# An antibody against a cytochrome c5 family protein

A methionine set between a pair of cysteines marks the loop at the center of this site, with acidic helices close by. The target is a cytochrome c5 family protein from Spongiibacter pelagi, and the binder is an antibody Fv. Every structure and binding effect here is a model's prediction, not an experimental finding.

Target sequence: MSSAVVNTAQANNLPSTKQFPADPDLKALYTQSCYSCHAMGTGGAPRTGSAKDWQPRFEQGINTLLDHTIQGFKGMPPLGMCMDCGEEEFLALIEFMGGSAATAGE

Starting design: VH: EVQLQQSGPELVKPGASVKVSCKASGYTFVKYPMYWVKQSHGKSLEWIGYIFPSRDHTSYNQKFKGKATLTVDKSSSTAFMHLNSLTSEDSAVYYCARSGKSGGSYRSYWGQGTSVTVSS VL: DIVLTQSPASLAVSLGQRATISCKASQSLNVEGYNYFNWYQQKPGQPPKLLIYAGSNLASAIPARFSGSGSGTDFTLNIHPVQEEDAATYYCQQKLQLPLTFGGGTKLEIK

Predicted structure:
Amino acid sequence: MSSAVVNTAQANNLPSTKQFPADPDLKALYTQSCYSCHAMGTGGAPRTGSAKDWQPRFEQGINTLLDHTIQGFKGMPPLGMCMDCGEEEFLALIEFMGGSAATAGE
Amino acid sequence: EVQLQQSGPELVKPGASVKVSCKASGYTFVKYPMYWVKQSHGKSLEWIGYIFPSRDHTSYNQKFKGKATLTVDKSSSTAFMHLNSLTSEDSAVYYCARSGKSGGSYRSYWGQGTSVTVSS
Amino acid sequence: DIVLTQSPASLAVSLGQRATISCKASQSLNVEGYNYFNWYQQKPGQPPKLLIYAGSNLASAIPARFSGSGSGTDFTLNIHPVQEEDAATYYCQQKLQLPLTFGGGTKLEIK
């Protein structure tokens, strides 16, 4: 698969704990950082693939979501503890976790 | 290829300040955090902090708050670490570093190190 | 802060033999099966070089004679067979929480 294929969580009836990016590199980053909180909605984290959880976050704007990821926000630590991620990786992870919410309003 | 080129060694007097530079090339400088690490002679590595250039976001190890200040010049893709009020305890080699995955592999990129020697 | 304790502080190993280096963390570094733990090699006059990430995965271009094992609080670096170019100081590092911390180092000498 080319890197141009966007990895998003699909509305395919899988629970958040079973949704993973198709791209192996992105899957590894997701698993080692975002999964621990976003798979189960720990501490109020928006659950992966849940349009209900993610729609209000995307309404704030993608730059706001990036700022929150990089600087930390409430229960989410700075960089989401992905010390190896840059903006491109964070954007791809946010779009993946947002699923249909990431594409619906934009 | 990713390269981090640091400024040369510094010999300074107690109480002075020093500014160490780290020029980055081979990647999009503003989109990735830059880490700084201290290594005193014969001792282990100590994480100082990082700066995320696109946001000017910094995070510091509490031990180095007030001692180190991290900045960037985005136009020259250069990160800076300013050390103030130098004492002999600040004598060390200082590294800038970046790590991450590229093509499914972990890689780490370190500057060559900048020796700072504080002597009266 | 998470404290990492390495042992031994130094060791001398004959060419072709096995070197074993231990690192113990003051709290578990395992979250959902992932270990936030790295090993580095540092030769004199050089910056550290990443050997092992996530406890057991070889970094790019690192020879297979290096291996990492362990989970949670107890991690081990093995070098077998030891070669002359392996003389260096080895550091463990945790990436679970800020501040990032390193072990005290283990100096490997070749007999």

HC and LC mark the antibody's heavy- and light-chain residues, numbered sequentially along each chain; unprefixed residues are the target's. Each mutant is built on, and compared with, the incumbent, the best design so far.

## CDR-H3, CDR-H2 and the light-chain edge

Q: HC K101 only grazes D84, and LC E32 rests on Y35. What do HC K101Y and LC E32M do?

A: The modelled interaction gets stronger, and the new incumbent carries both swaps. HC Y101 lies against D25, A28 and L29, while LC M32 stays on Y35. The ring plausibly covers helix surface the lysine left bare, though either swap could be responsible.

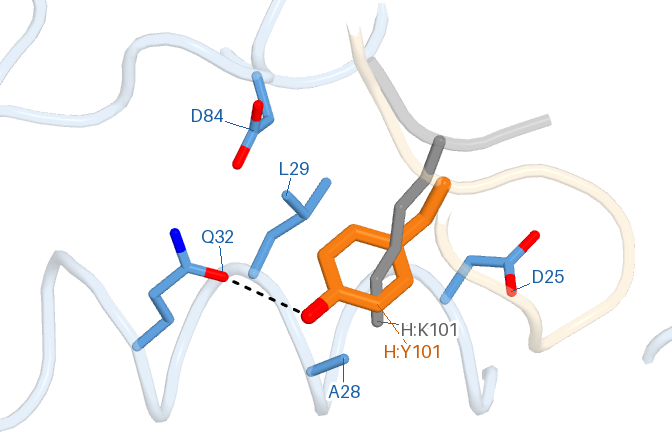
HC K101Y near D25, A28, L29 and D84, with the old side chain gray, the new one orange and target residues blue. In every panel, a dashed line is a polar contact in that particular model; the text follows the consensus of the predictions, so the two can differ.

Q: HC F52 nestles among I70, L79, G86, E87 and F90, and LC Y34 hydrogen-bonds to Q32. How do HC F52Q and LC Y34H fare?

A: They underperform badly in silico. HC Q52 bonds to the C85 backbone but packs only on L79, and LC H34 loses the bond to Q32. A polar amide probably fills this largely hydrophobic patch poorly.

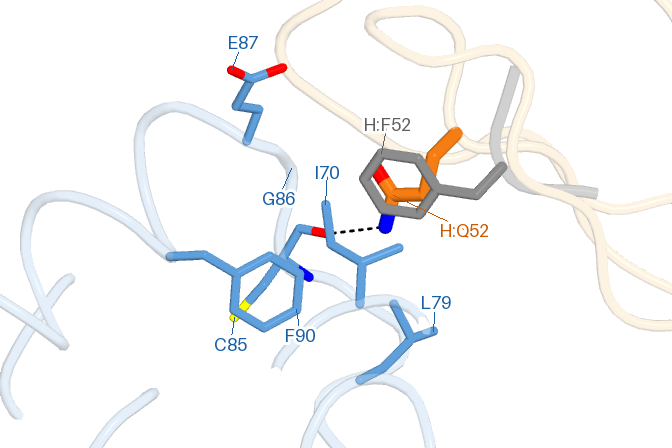
HC F52Q with I70, L79, C85 and F90.

Q: HC Y50 covers L79 and M83, and HC Y101 covers D25, A28 and L29. What about HC Y50R with HC Y101M?

A: The pair is predicted to weaken binding greatly. HC R50 keeps only L79, and HC M101 only L29. Flexible chains apparently cover less than the rings did.

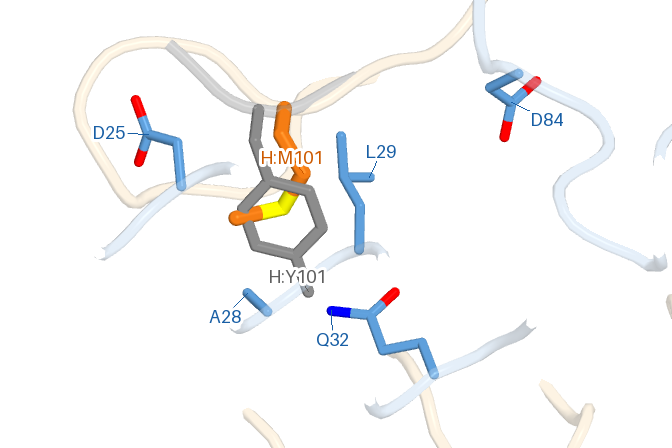
HC Y101M with D25, A28 and L29.

Q: Suppose HC Y50F and HC F52L replace the neighboring rings that share L79. What follows?

A: The modelled interaction gets much weaker. HC F50 holds L79 and M83 and adds P78, but HC L52 reaches only I70. Hydrophobicity without a ring's breadth seems insufficient, although the lost hydroxyl may also matter.

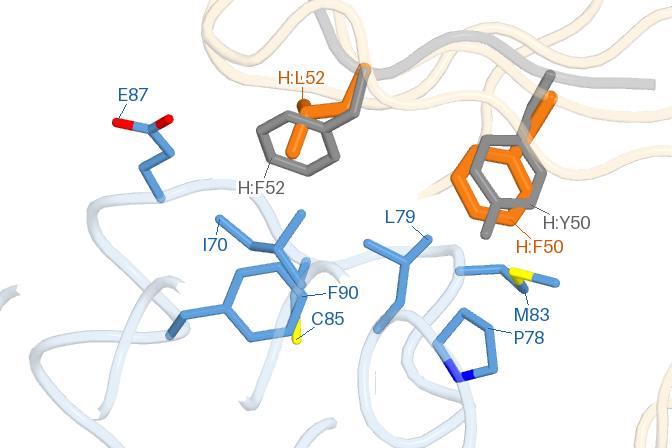
HC F52L and HC Y50F with I70, P78, L79, M83 and F90.

Q: With HC Y101 on the D25–L29 helix and LC M32 on Y35, what comes of HC Y101I and LC M32E?

A: This mutant underperforms in silico. HC I101 keeps the same partners, and LC E32 adds T17 and M40, while HC Y50 slips off M83. Perhaps isoleucine fits less closely, or a charge suits Y35 poorly.

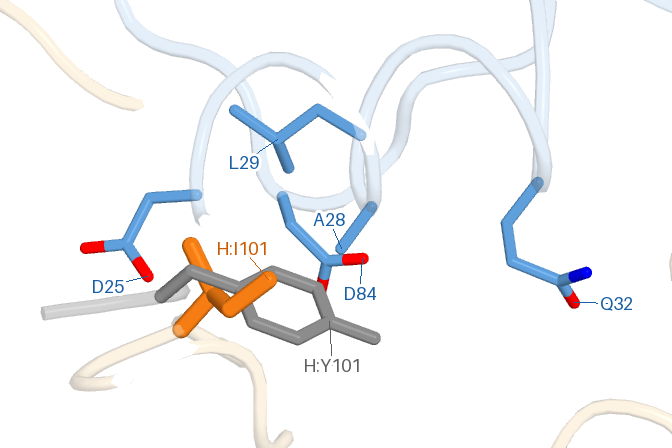
HC Y101I with D25, A28 and L29.

Q: HC F52 fills the patch between I70 and F90, and the HC G104 backbone bonds to D25. What happens with HC F52S and HC G104N?

A: Predicted binding weakens sharply, and no reliable bound structure emerges. Serine likely leaves the patch empty, and losing glycine may strain CDR-H3.

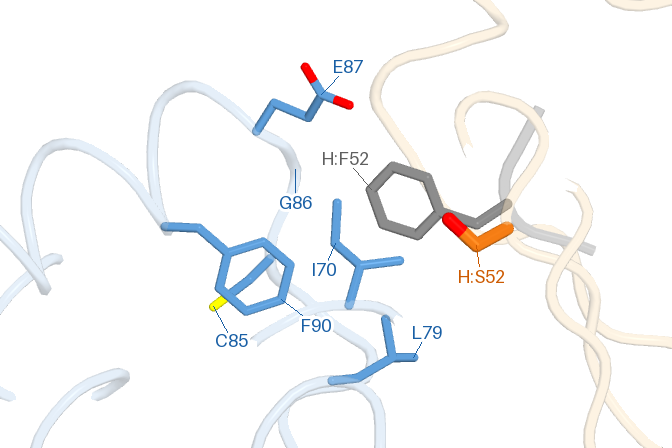
HC F52S with I70, L79 and F90.

## Around Q32, D84 and E87

Q: LC Y36 packs on Q32 and bonds to its backbone, and LC K95 forms a salt bridge with D84. Where do LC Y36K and LC K95T lead?

A: The mutant outperforms in silico and becomes the incumbent, keeping both swaps. LC K36 packs on and hydrogen-bonds to Q32, while LC T95 makes no lasting contact. LC V31 gains Q32 and LC Y34 gains T31, so CDR-L1 may sit more snugly. The salt bridge appears dispensable here.

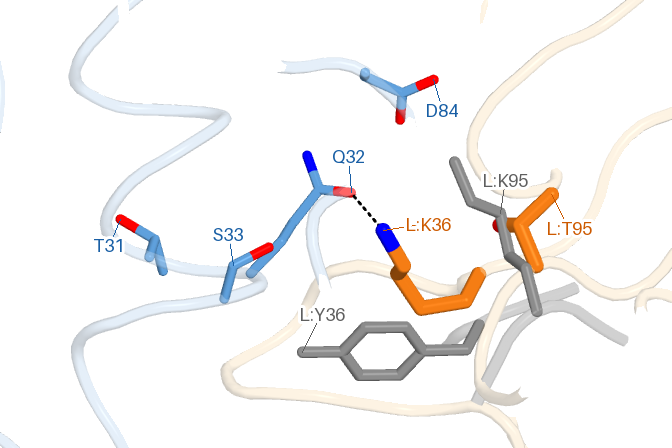
LC Y36K and LC K95T with T31, Q32 and D84.

Q: HC S54 hydrogen-bonds to E87, and HC Y106 packs on and bonds to D84. What do HC S54H and HC Y106N bring?

A: A far weaker modelled interaction. HC H54 retains its bond, but HC R55 loses its salt bridge to E87, and HC N106 has no steady partner. Crowding at E87 and uncovering D84 could both contribute.

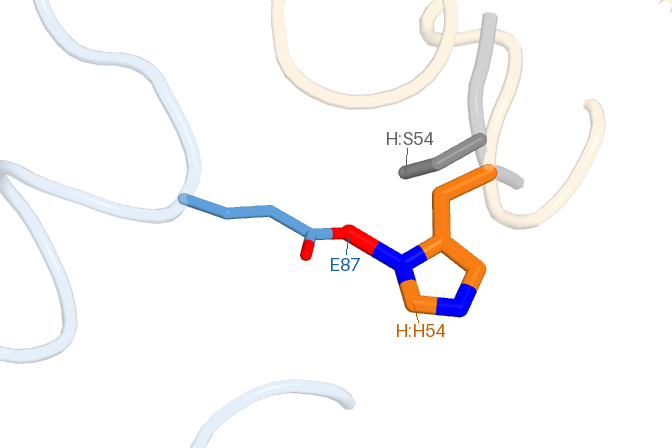
HC S54H with E87.

Q: HC R55 pairs with D67 and E87 and leans on I70, while LC M32 touches T31 and Y35. How do HC R55N and LC M32E compare?

A: They are predicted to weaken binding. HC N55 merely brushes the target, and LC E32 keeps only Y35. Short, neutral asparagine cannot bridge the acids, a likely cost, though this glutamate also appeared in an earlier weaker mutant.

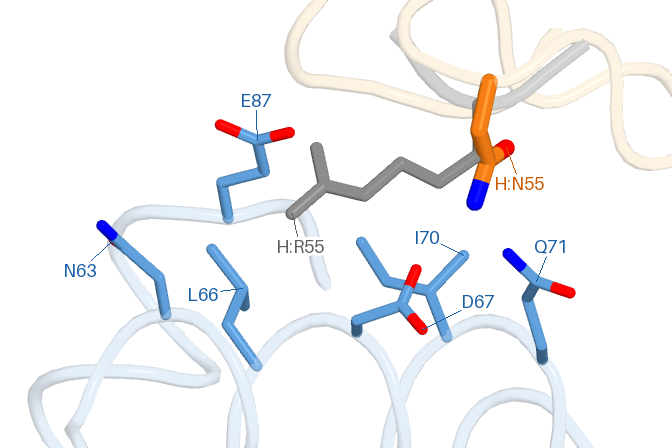
HC R55N with D67, I70 and E87.

## The rim and the D25 helix

Q: HC Y35 rests on M83, and HC S102 skims D25. What is the effect of HC Y35M and HC S102H?

A: The modelled interaction is essentially unchanged, so the incumbent stays. HC M35 makes no steady contact, and HC H102 still only skims D25. Other residues covering M83 may make that tyrosine expendable.

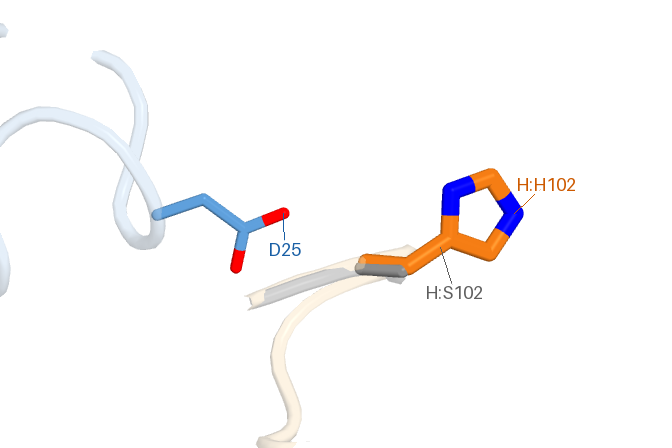
HC S102H with D25.

Q: HC H57 touches I70, Q71 and P78, and HC S102 hardly meets D25. What about HC H57Y with HC S102Y?

A: The mutant underperforms in silico. HC Y57 loses P78, and HC Y102 finds no new partner. The added bulk seems to buy no packing.

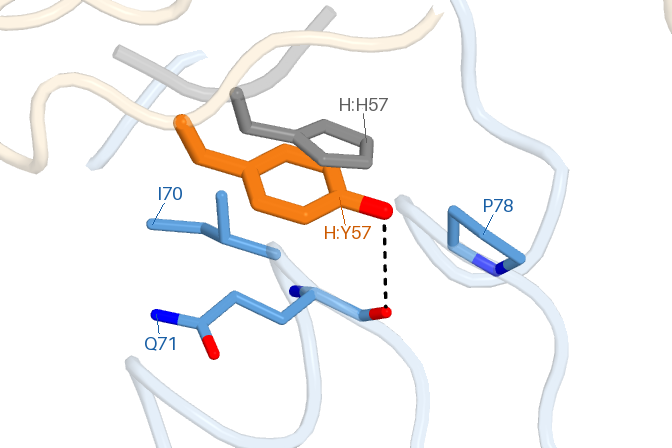
HC H57Y with I70, Q71 and P78.

Q: HC Y101 lies on the D25–L29 helix and now bonds to Q32, while LC L96 grazes M81. What do HC Y101H and LC L96F change?

A: Predicted binding stays about level, and neither is kept. HC H101 preserves the packing and bonds to D25 instead, while LC F96 remains peripheral. A different polar ring seems able to do the same job.

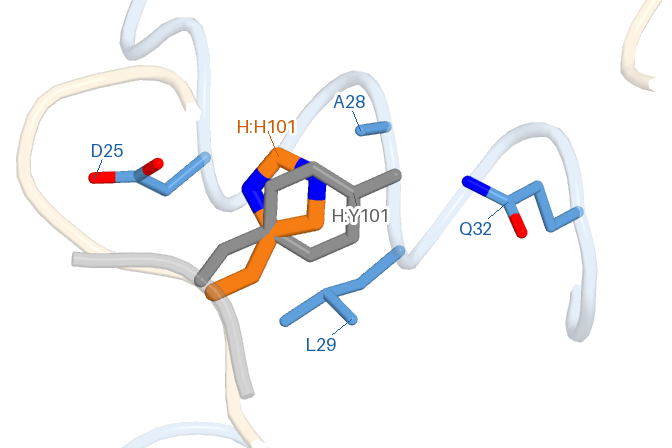
HC Y101H with D25, A28, L29 and Q32.

## The acidic stretch and CDR-H2

Q: HC Y32 packs on G86 and bonds to E89, and HC S99 bonds to D84. How do HC Y32H and HC S99K fare?

A: The modelled interaction gets weaker. HC K99 gains a salt bridge to D84, but HC H32 loses E89, and HC Y101 leaves A28. Histidine may be too short, or lysine may push its neighbors aside.

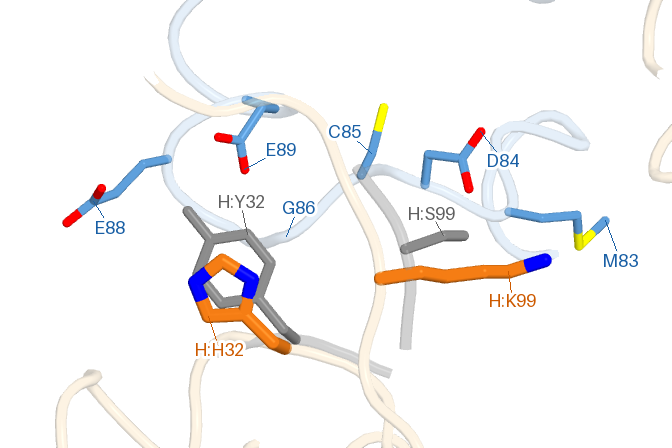
HC Y32H and HC S99K with D84, G86 and E89.

Q: HC S54 bonds to E87, and the HC G104 backbone to D25. What follows from HC S54Y and HC G104Y?

A: They underperform heavily in silico. HC Y54 reaches L66, D67 and I70, and HC Y104 reaches D25, L26, E89 and A92. Yet HC K31 loses E88 and HC Y32 loses E89, suggesting that the new rings displace established contacts.

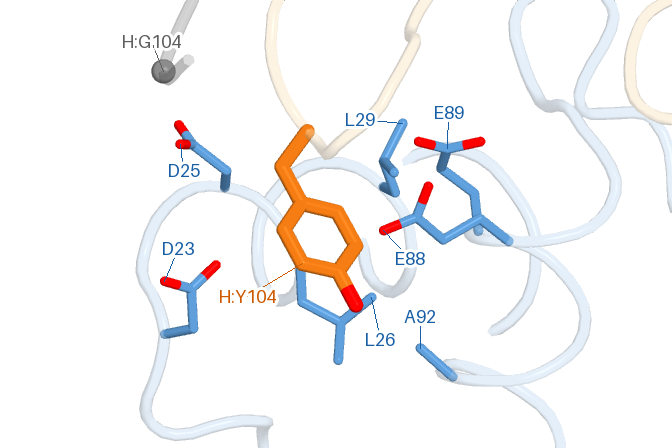
HC G104Y with D25, L26, E89 and A92, the old binder laid onto the new pose.

Q: HC Y50 lies on L79 and M83, and HC S102 is just within reach of D25. What do HC Y50W and HC S102Y do?

A: They are predicted to weaken binding severely. HC W50 adds P78, but HC H57 loses it and LC L98 leaves M83; HC Y102 stays marginal. Tryptophan may crowd its neighbors, though these modest shifts hardly explain so large a drop.

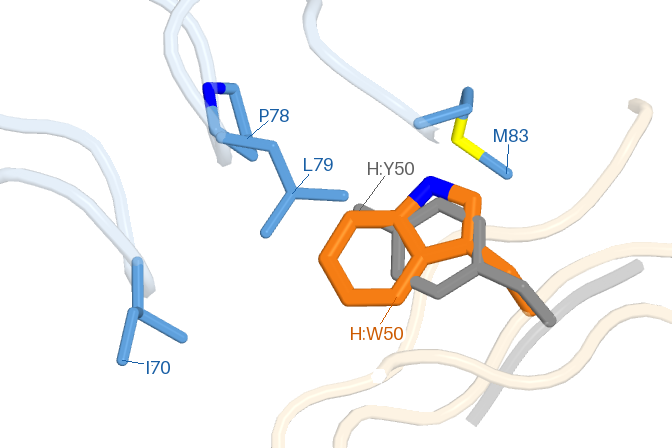
HC Y50W with P78, L79 and M83.

Q: HC F52 spans I70 to F90, and HC Y106 holds D84. What happens with HC F52Y and HC Y106R?

A: The modelled interaction weakens. HC Y52 keeps its packing and bonds to the E87 backbone, while HC R106 pairs with D84 and bonds to Q32. Elsewhere, HC Y50 loses M83 and HC Y101 its bond to Q32. The new bonds may not repay those losses or the burial of polar groups.

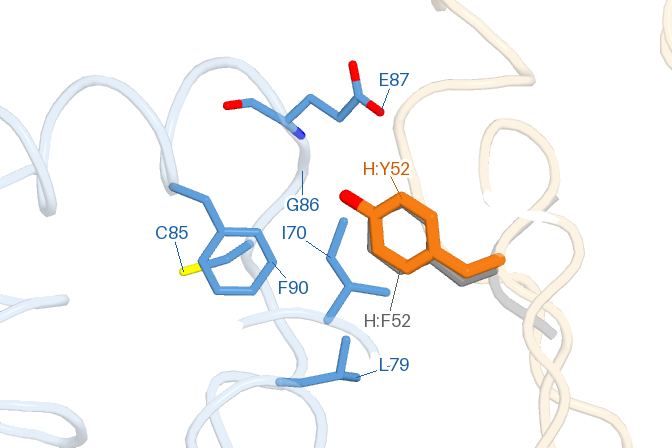
HC F52Y with I70, L79, E87 and F90.

## What the target wants

The best design carries HC K101Y with LC E32M, Y36K and K95T. It far outperforms the start in silico, with moderate confidence in its predicted interface.

Final design: VH: EVQLQQSGPELVKPGASVKVSCKASGYTFVKYPMYWVKQSHGKSLEWIGYIFPSRDHTSYNQKFKGKATLTVDKSSSTAFMHLNSLTSEDSAVYYCARSGYSGGSYRSYWGQGTSVTVSS VL: DIVLTQSPASLAVSLGQRATISCKASQSLNVMGYNKFNWYQQKPGQPPKLLIYAGSNLASAIPARFSGSGSGTDFTLNIHPVQEEDAATYYCQQTLQLPLTFGGGTKLEIK

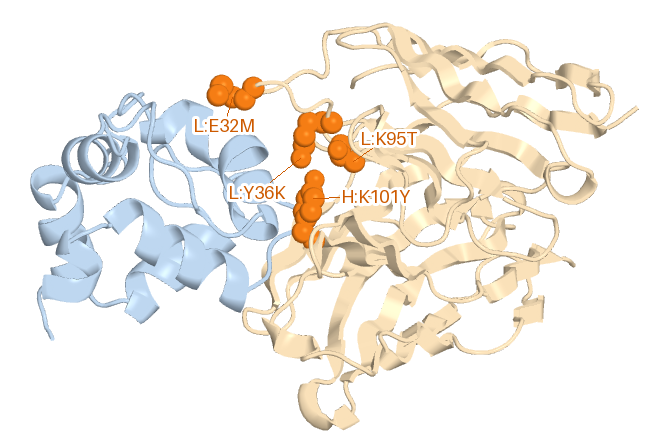
The final complex, target pale blue and binder pale orange, with side chains that differ from the start as orange spheres.

Because swaps came in pairs, each preference is an inference. The predictions favor a hydrophobic core of HC F52 against I70, L79 and F90, with HC Y50 on L79 and M83; every mutant altering either underperforms. They favor a polar ring, tyrosine or histidine, at HC 101 over A28 and L29. Among the acids, they favor HC R55 between D67 and E87, HC Y32 at E89 and HC Y106 at D84. On the light chain, they favor LC M32 beside the target's Y35, and LC K36 at Q32 together with LC T95.

They disfavor enlarging HC S54 or HC G104, placing tyrosine at HC 102 and restoring glutamate at LC 32. New salt bridges to D84 bring no predicted gain in these mutants, and extra contacts seem worth little when they displace existing ones.